# Mutations at the interface of a minibinder and a phage tail assembly chaperone

The target was a phage tail assembly chaperone.

Target sequence: MDRSTMQEVEYDGRIFIIYKMNPLQGIATLKTLITKALPINLLSFLDADDKISKMFGGIKNIGKSEMSDDEFVELELKLLSNVSEVLKSGEVKIIDSAGNYQVQDLDNNMLINAFLLLKVVEVNYKDFFIELLQKLDGMEEKLTSKISEMTNSAQQSM

Starting minibinder sequence: SEREILEILIELADMLSGVDDPDIKELRRSLREAKEDYDNGDEERLIKNLTKVRRTLIRLLENSEKFSPGTQIIFIVIAFFLVALLIQIQ

Folding the sequences together gives this model.
Amino acid sequence: MDRSTMQEVEYDGRIFIIYKMNPLQGIATLKTLITKALPINLLSFLDADDKISKMFGGIKNIGKSEMSDDEFVELELKLLSNVSEVLKSGEVKIIDSAGNYQVQDLDNNMLINAFLLLKVVEVNYKDFFIELLQKLDGMEEKLTSKISEMTNSAQQSM
Amino acid sequence: SEREILEILIELADMLSGVDDPDIKELRRSLREAKEDYDNGDEERLIKNLTKVRRTLIRLLENSEKFSPGTQIIFIVIAFFLVALLIQIQ
């Protein structure tokens, strides 16, 4: 299987497939996570820097109130819409477009839902940020080399 | 501004203060040291401490399955702001 678009996971003998969101939906979901799921105090910090505001397309107190239970359920359903279960009958999306569970023994198990939500976040964002952070790894090497050049020049002139 | 992003990072990492993990403690310490370095104008130490933050966060992300879903979301948010900071410093 191509891990770039999906990942297979197992929980309690059940097999699920976690799909990556398309890039536009993934960014919009990340924006919601940052602006609405965080404490209200951090929302004021997110609006304090014009560069950060421009990066998110002008996030300006979108979450003036704390995320309501209904808003959190909507986020959970949006995340779970990327999950299918592998059954004998074939692959079935666990939640339909109306937000109704389509598989047995999922709507009554908080732990398996929490596990799936976590896996959706992991599949979509963990590797993306690991790659970005690793791409910046060369900055220290370049700075160290530049400092070494300046130090050698100063010592030689002495 | 880089100072405001550093303050956001410290607050986000402080949301993890209840989690007993050596890499979380290292993350929180290195961020506070980076803030001091920034305020003191010590660019060499700032880069060194931010490199430590970056490496520690990569380990936390790679081993994130041992943490709660809320903790993992905070790691991802910290990663977002750290990338933004590192881009601005370059």

All structures and binding outcomes described here were predicted by computation, and none was measured.

## The hydrophobic face of binder helices 3 and 4

Round 1 mutated the binder's Leu61 to Glu, Glu62 to Leu and Phe80 to Met. Predicted affinity fell sharply. Leu61 had rested against target Lys126 and Ile130, which Glu62 only grazed, and Phe80 had sat among target Ile34, Met55, Phe56 and Phe129. The variant could not be placed reliably, perhaps because it both charged a nonpolar contact and lost an aromatic ring.

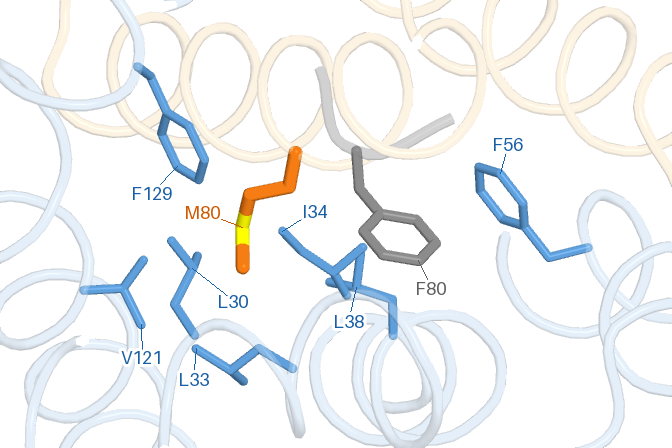
Binder Phe80 (gray) to Met (orange), with target residues including Ile34, Phe56 and Phe129 in blue. These views use one predicted model apiece and draw its polar contacts as dashes; a bond that most other predictions lack is treated as absent in the text.

In round 2, Arg54 to Ala and Phe80 to Ala decreased predicted affinity. Binder Arg54 had lain against target Leu133 and formed a salt bridge with target Asp137. No dependable complex emerged, plausibly because a methyl group can replace neither that charge nor the bulk of phenylalanine.

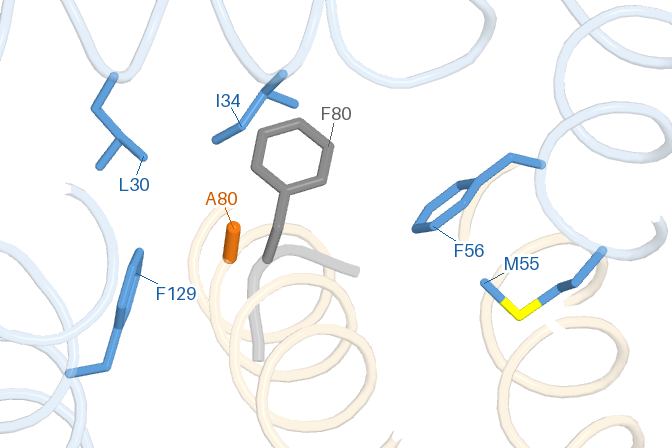
Binder Phe80 to Ala beside target Ile34, Met55, Phe56 and Phe129.

Round 3 combined Leu57 to Phe, Leu61 to Val and Leu82 to Glu, and was predicted to diminish binding greatly. Binder Leu57 and Leu82 had converged on target Leu133 from helices 3 and 4. Burying a carboxylate there would probably be costly, but the binding mode was uncertain and no mutation was tested alone.

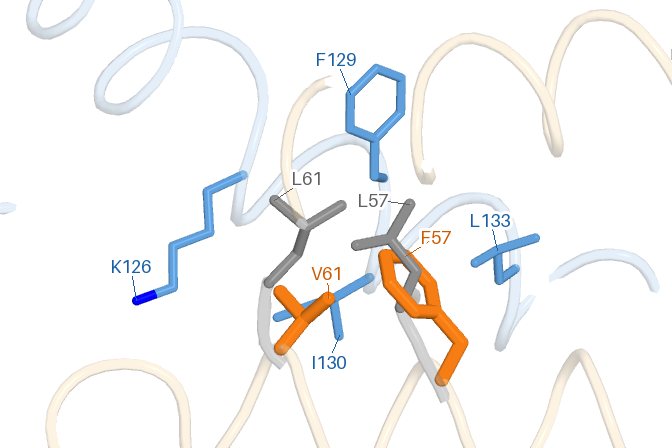
Binder Leu61 to Val and Leu57 to Phe near target Lys126, Ile130 and Leu133.

## Helix 1 and the near end of helix 3

Round 4 introduced Glu4 to Asp, Ile5 to Val and Glu11 to Ile, leaving predicted affinity essentially unchanged. Binder positions 4 and 5 had no consistent partner before or after. Ile11 reached target Leu42 without evident benefit, and the starting design remained the baseline.

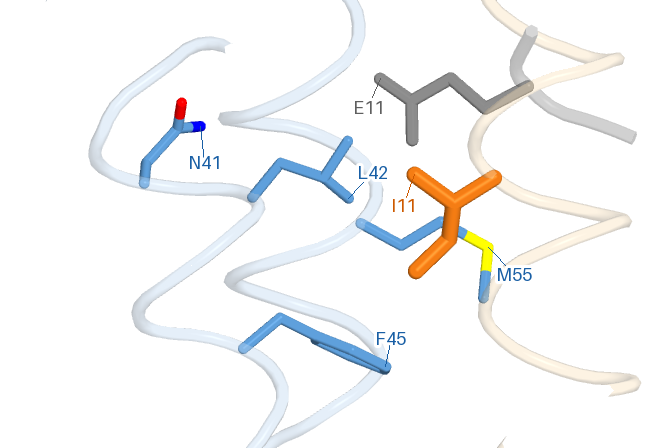
Binder Glu11 to Ile near target Leu42 and Phe45.

With Ser1 to Glu and Glu43 to Met in round 5, predicted affinity rose, and the variant became the baseline. Neither original residue had steadily engaged the target. Glu1 now brushed target Phe45, while the nonpolar Met43 settled against target Ile147. The binder also shifted, pairing its Arg54 with target Glu140 and bringing its Ile89 and Gln90 onto target Leu143, so part of the gain may have been indirect.

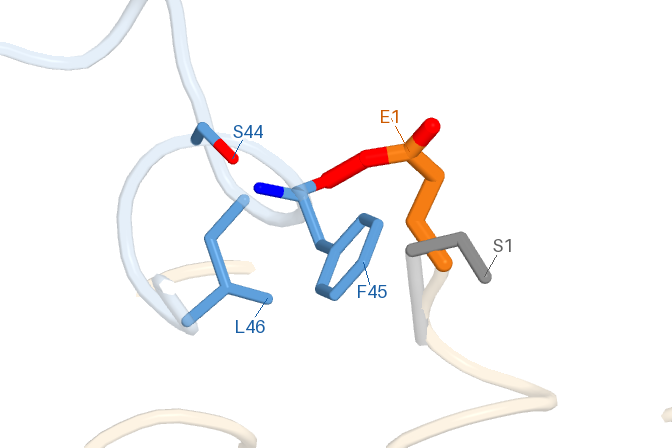
Binder Ser1 to Glu near target Phe45, with the old binder superimposed on the new pose.

## The central patch and its borders

Round 6 changed Glu44 to Gly, Arg54 to Met and Ile76 to Val. Predicted affinity decreased steeply, and no reliable complex was found. Binder Glu44 had lacked a steady partner, but Arg54 had paired with target Asp137 and Glu140, and Ile76 had nestled among target Val121, Tyr125, Lys126 and Phe129. Methionine cannot form salt bridges, valine fills less space and glycine tends to weaken helices, so any of them could have contributed.

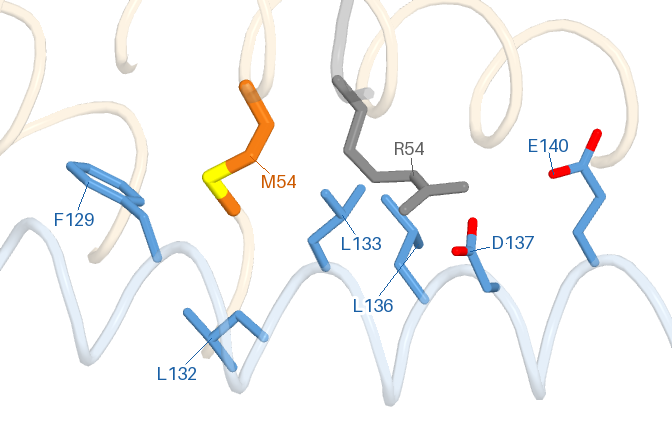
Binder Arg54 to Met beside target Leu133, Asp137 and Glu140.

Ile58 to Met, Phe80 to Arg and Gln90 to Glu, in round 7, were predicted to diminish binding severely. Binder Ile58 had contacted target Leu133 and Gln134, and binder Gln90 had met target Met139 and Leu143. The variant's placement was unresolved, but a likely liability was arginine's charge at a position facing the nonpolar target residues Ile34, Phe56 and Phe129.

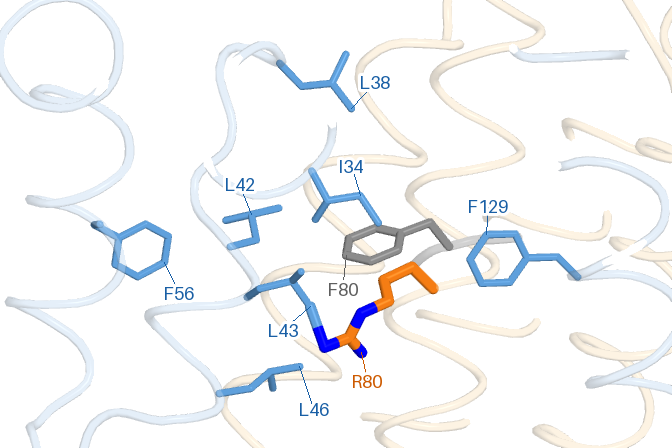
Binder Phe80 to Arg near target Ile34, Phe56 and Phe129.

Round 8 tested Glu1 to Asp, Glu44 to Phe and Ile76 to Ala, and predicted affinity fell far below the baseline. Of these binder positions, only 76 had been closely engaged. Alanine may have left a gap beside target Tyr125 and Phe129, although there was no trustworthy structure to confirm it.

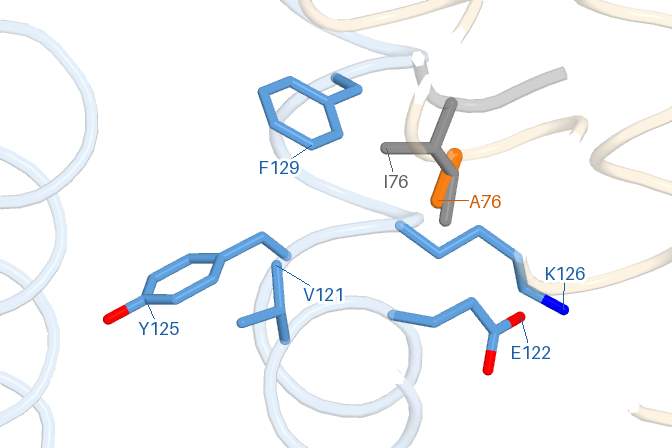
Binder Ile76 to Ala near target Val121, Tyr125 and Phe129.

In round 9, Leu61 to Tyr, Phe80 to Ser and Ile89 to Tyr decreased predicted affinity. Both tyrosines reached further, Tyr61 to target Phe129 and Leu133, and Tyr89 to target Lys146 and Met150. However, the small, polar Ser80 lost target Phe56. The binder also shifted, gaining contacts with target Thr144 and Ile147 while its Val83 left target Leu133 and its Ile47 and Gln90 left target Leu143. The new contacts apparently did not repay these losses.

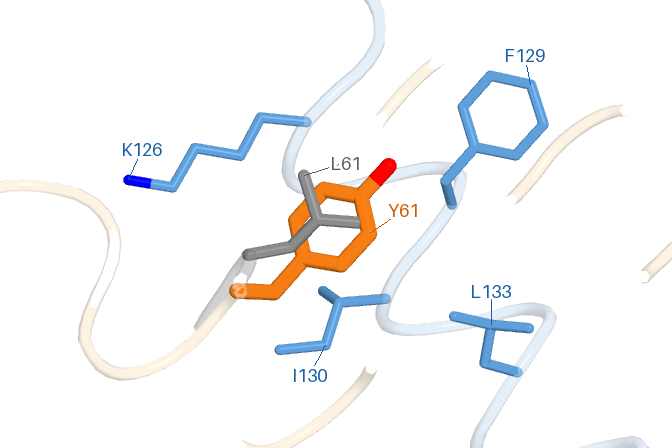
Binder Leu61 to Tyr among target Lys126, Phe129, Ile130 and Leu133.

Round 10 brought Glu1 to Lys, Leu61 to Val and Ile87 to Lys, with a large fall in predicted affinity. Binder Glu1 had only skimmed target Phe45, whereas Ile87 had leaned on target Met55. The complex was uncertain, but a charge beside that methionine, or valine's shorter reach toward target Ile130, could account for the fall.

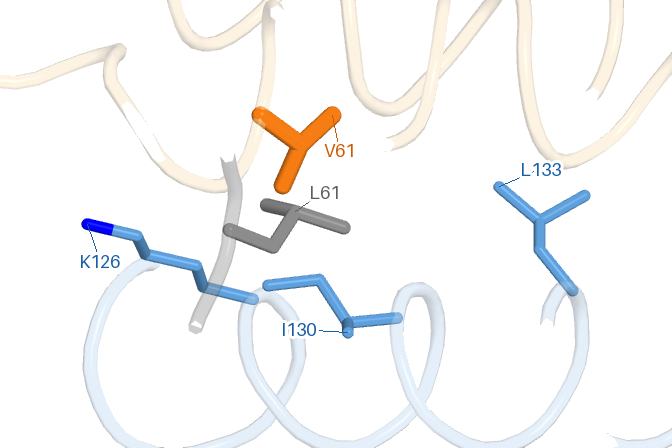
Binder Leu61 to Val near target Lys126, Ile130 and Leu133.

After Glu1 to Leu, Leu61 to Ile and Ile73 to Leu in round 11, predicted affinity decreased sharply, with no convincing bound arrangement. Binder Leu61 had fitted against target Lys126 and Ile130, and binder Ile73 against target Leu118 and Val121. Leucine and isoleucine differ only in branching, so shape may matter here, although the mutation at position 1 cannot be excluded.

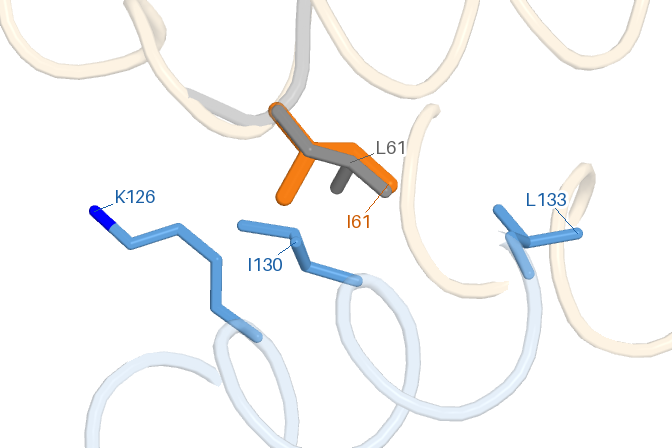
Binder Leu61 to Ile near target Lys126 and Ile130, with the variant superimposed on the earlier pose.

Round 12 paired Ser64 to Gln with Leu86 to Gln and was predicted to diminish binding greatly. Binder Ser64 had hydrogen-bonded to target Lys126, and binder Leu86 had covered target Leu136. Glutamine may have been too long for the first site or too polar for the second, but its contacts could not be established.

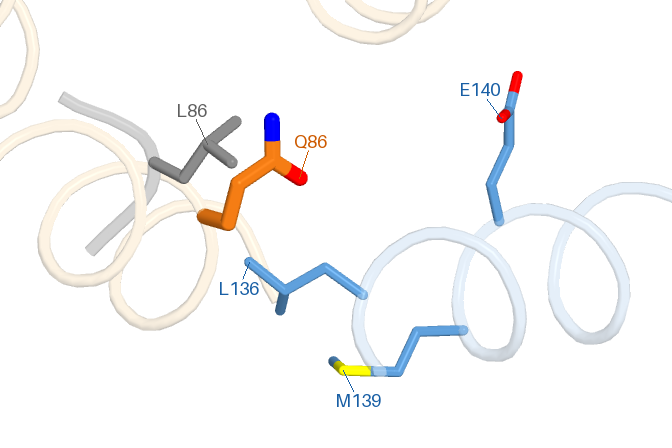
Binder Leu86 to Gln near target Leu136, Met139 and Glu140.

## Around target Asp137 and Glu140

Round 13 mutated Arg54 to Asn, Phe80 to Leu and Ile89 to Trp. Predicted affinity fell. In a shifted complex, binder Asn54 kept the hydrogen bond to the backbone of target Leu133 but, being short and neutral, lost the salt bridges to target Asp137 and Glu140. Leu80 no longer reached target Phe56, and Trp89 and Gln90 came away from target Leu143.

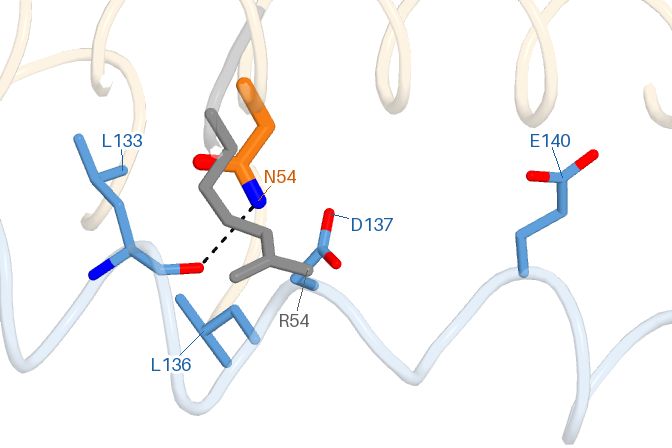
Binder Arg54 to Asn beside target Leu133, Asp137 and Glu140.

Round 14 mutated Arg54 to His, Phe81 to Trp and Ala84 to Met. Predicted affinity increased, and all three entered the baseline. Binder His54 kept the hydrogen bond to the target Leu133 backbone, lay against target Leu136 and hydrogen-bonded to target Glu140, suggesting that a compact polar ring could compensate for the lost salt bridges. Trp81 contacted target Ile34 instead of Leu38 and Leu42, while Met84 had no steady partner. Binder Glu62 also gained a hydrogen bond to target Gln134, and the benefit could not be assigned to one mutation.

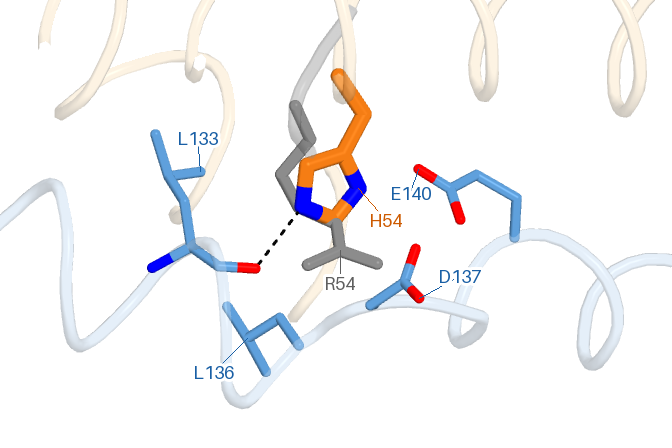
Binder Arg54 to His beside target Leu133, Leu136 and Glu140.

In round 15, Glu44 to Arg and Thr51 to Gly produced a steep fall in predicted affinity. Arg44 gained contact with target Ile147, and position 51 still only grazed target Glu140. However, binder His54 lost its hold on Glu140, and binder Arg55 moved its salt bridge there from target Asp137. Glycine may have loosened helix 3 and disturbed this network.

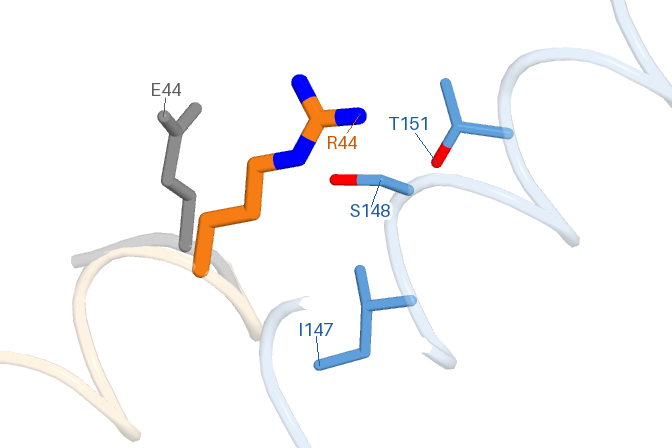
Binder Glu44 to Arg near target Ile147, with the old binder superimposed on the new pose.

Glu7 to Lys, Lys52 to Arg and His54 to Arg followed in round 16, and predicted affinity decreased. Binder positions 7 and 52 remained without steady contacts. Arg54 recovered its salt bridges but lost target Leu136 and the backbone hydrogen bond, and the shifted binder gave up the bond from its Glu62 to target Gln134. Charge pairing seemed insufficient to offset the altered fit.

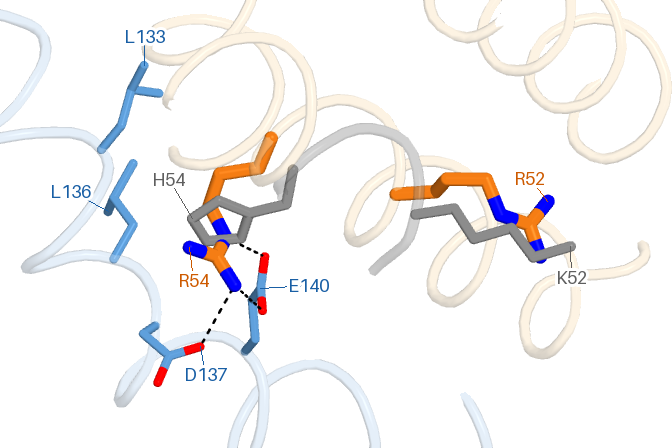
Binder His54 to Arg and Lys52 to Arg, shown with target Leu133, Asp137 and Glu140.

## The start of helix 4 and neighboring loops

Round 17 combined Glu44 to Arg, Gln72 to Arg and Ile73 to Val, which were predicted to boost binding and were carried forward. Binder Gln72 had only brushed target Glu122, whereas Arg72 formed a salt bridge with it, despite the nearby positive charge of target Lys119. Val73 preserved the contacts with target Leu118 and Val121. Arg44 made only slight contact with target Ile147, and its tolerance here points to glycine as the likelier problem in round 15.

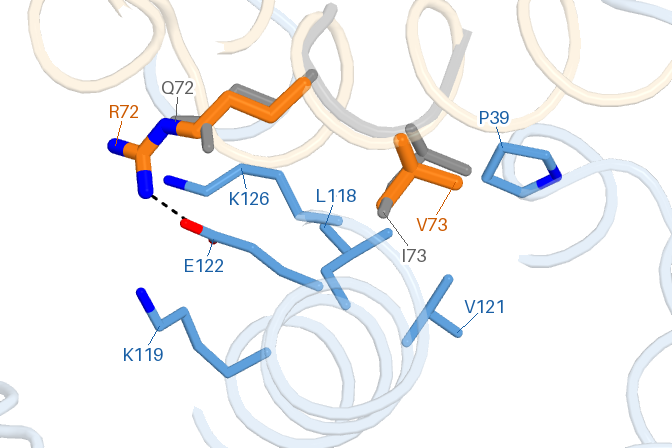
Binder Ile73 to Val and Gln72 to Arg near target Leu118, Lys119, Val121 and Glu122.

Round 18 introduced Met15 to Gln, His54 to Arg and Gly70 to Val, and predicted affinity fell. Gln15 lost methionine's contact with target Ile59 and the backbone hydrogen bond to target Lys60. Val70 lost the backbone bond to target Met55, possibly because its side chain prevented a close approach. Arg54 again formed salt bridges, but the binder shifted and its loops lost contacts with target Phe56 and Gly58.

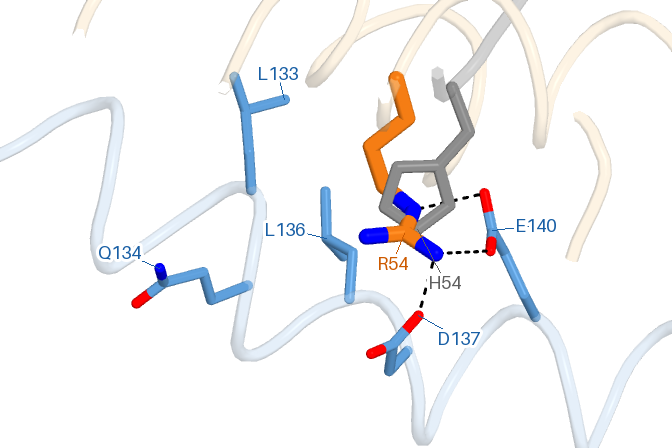
Binder His54 to Arg beside target Leu133, Asp137 and Glu140.

## The interface as a whole

The best design came from round 17, with predicted affinity far above the start. It carried Ser1 to Glu, Glu43 to Met, Glu44 to Arg, Arg54 to His, Gln72 to Arg, Ile73 to Val, Phe81 to Trp and Ala84 to Met.

Final sequence: EEREILEILIELADMLSGVDDPDIKELRRSLREAKEDYDNGDMRRLIKNLTKVHRTLIRLLENSEKFSPGTRVIFIVIAFWLVMLLIQIQ

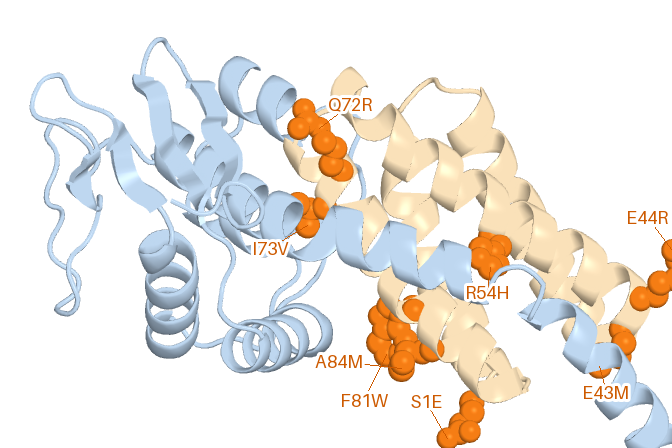
The final complex, with the target pale blue, the binder pale orange and side chains that differ from the start as orange spheres.

The predictions favored a continuous nonpolar face on binder helices 3 and 4, although grouped mutations make each preference an inference. Binder Ile76 and Phe80 covered target Phe129, Phe80 and Trp81 met target Ile34, and Leu61 fitted target Ile130. Aliphatic side chains at binder positions 57, 58, 82, 83 and 86 surrounded target Leu133 and Leu136, and Met43 extended the face to target Ile147.

At the edges, the predictions favored histidine at binder position 54 for target Leu133 and Glu140, arginines at 55 and 72 for target Asp137 and Glu122, and serine at 64 for target Lys126. They also favored keeping binder Met15 and Gly70, whose backbones bonded to the target's. They disfavored designs that put charged or polar residues into the nonpolar face, replaced Leu61 or Phe80, shortened Ile76 or introduced glycine into helix 3.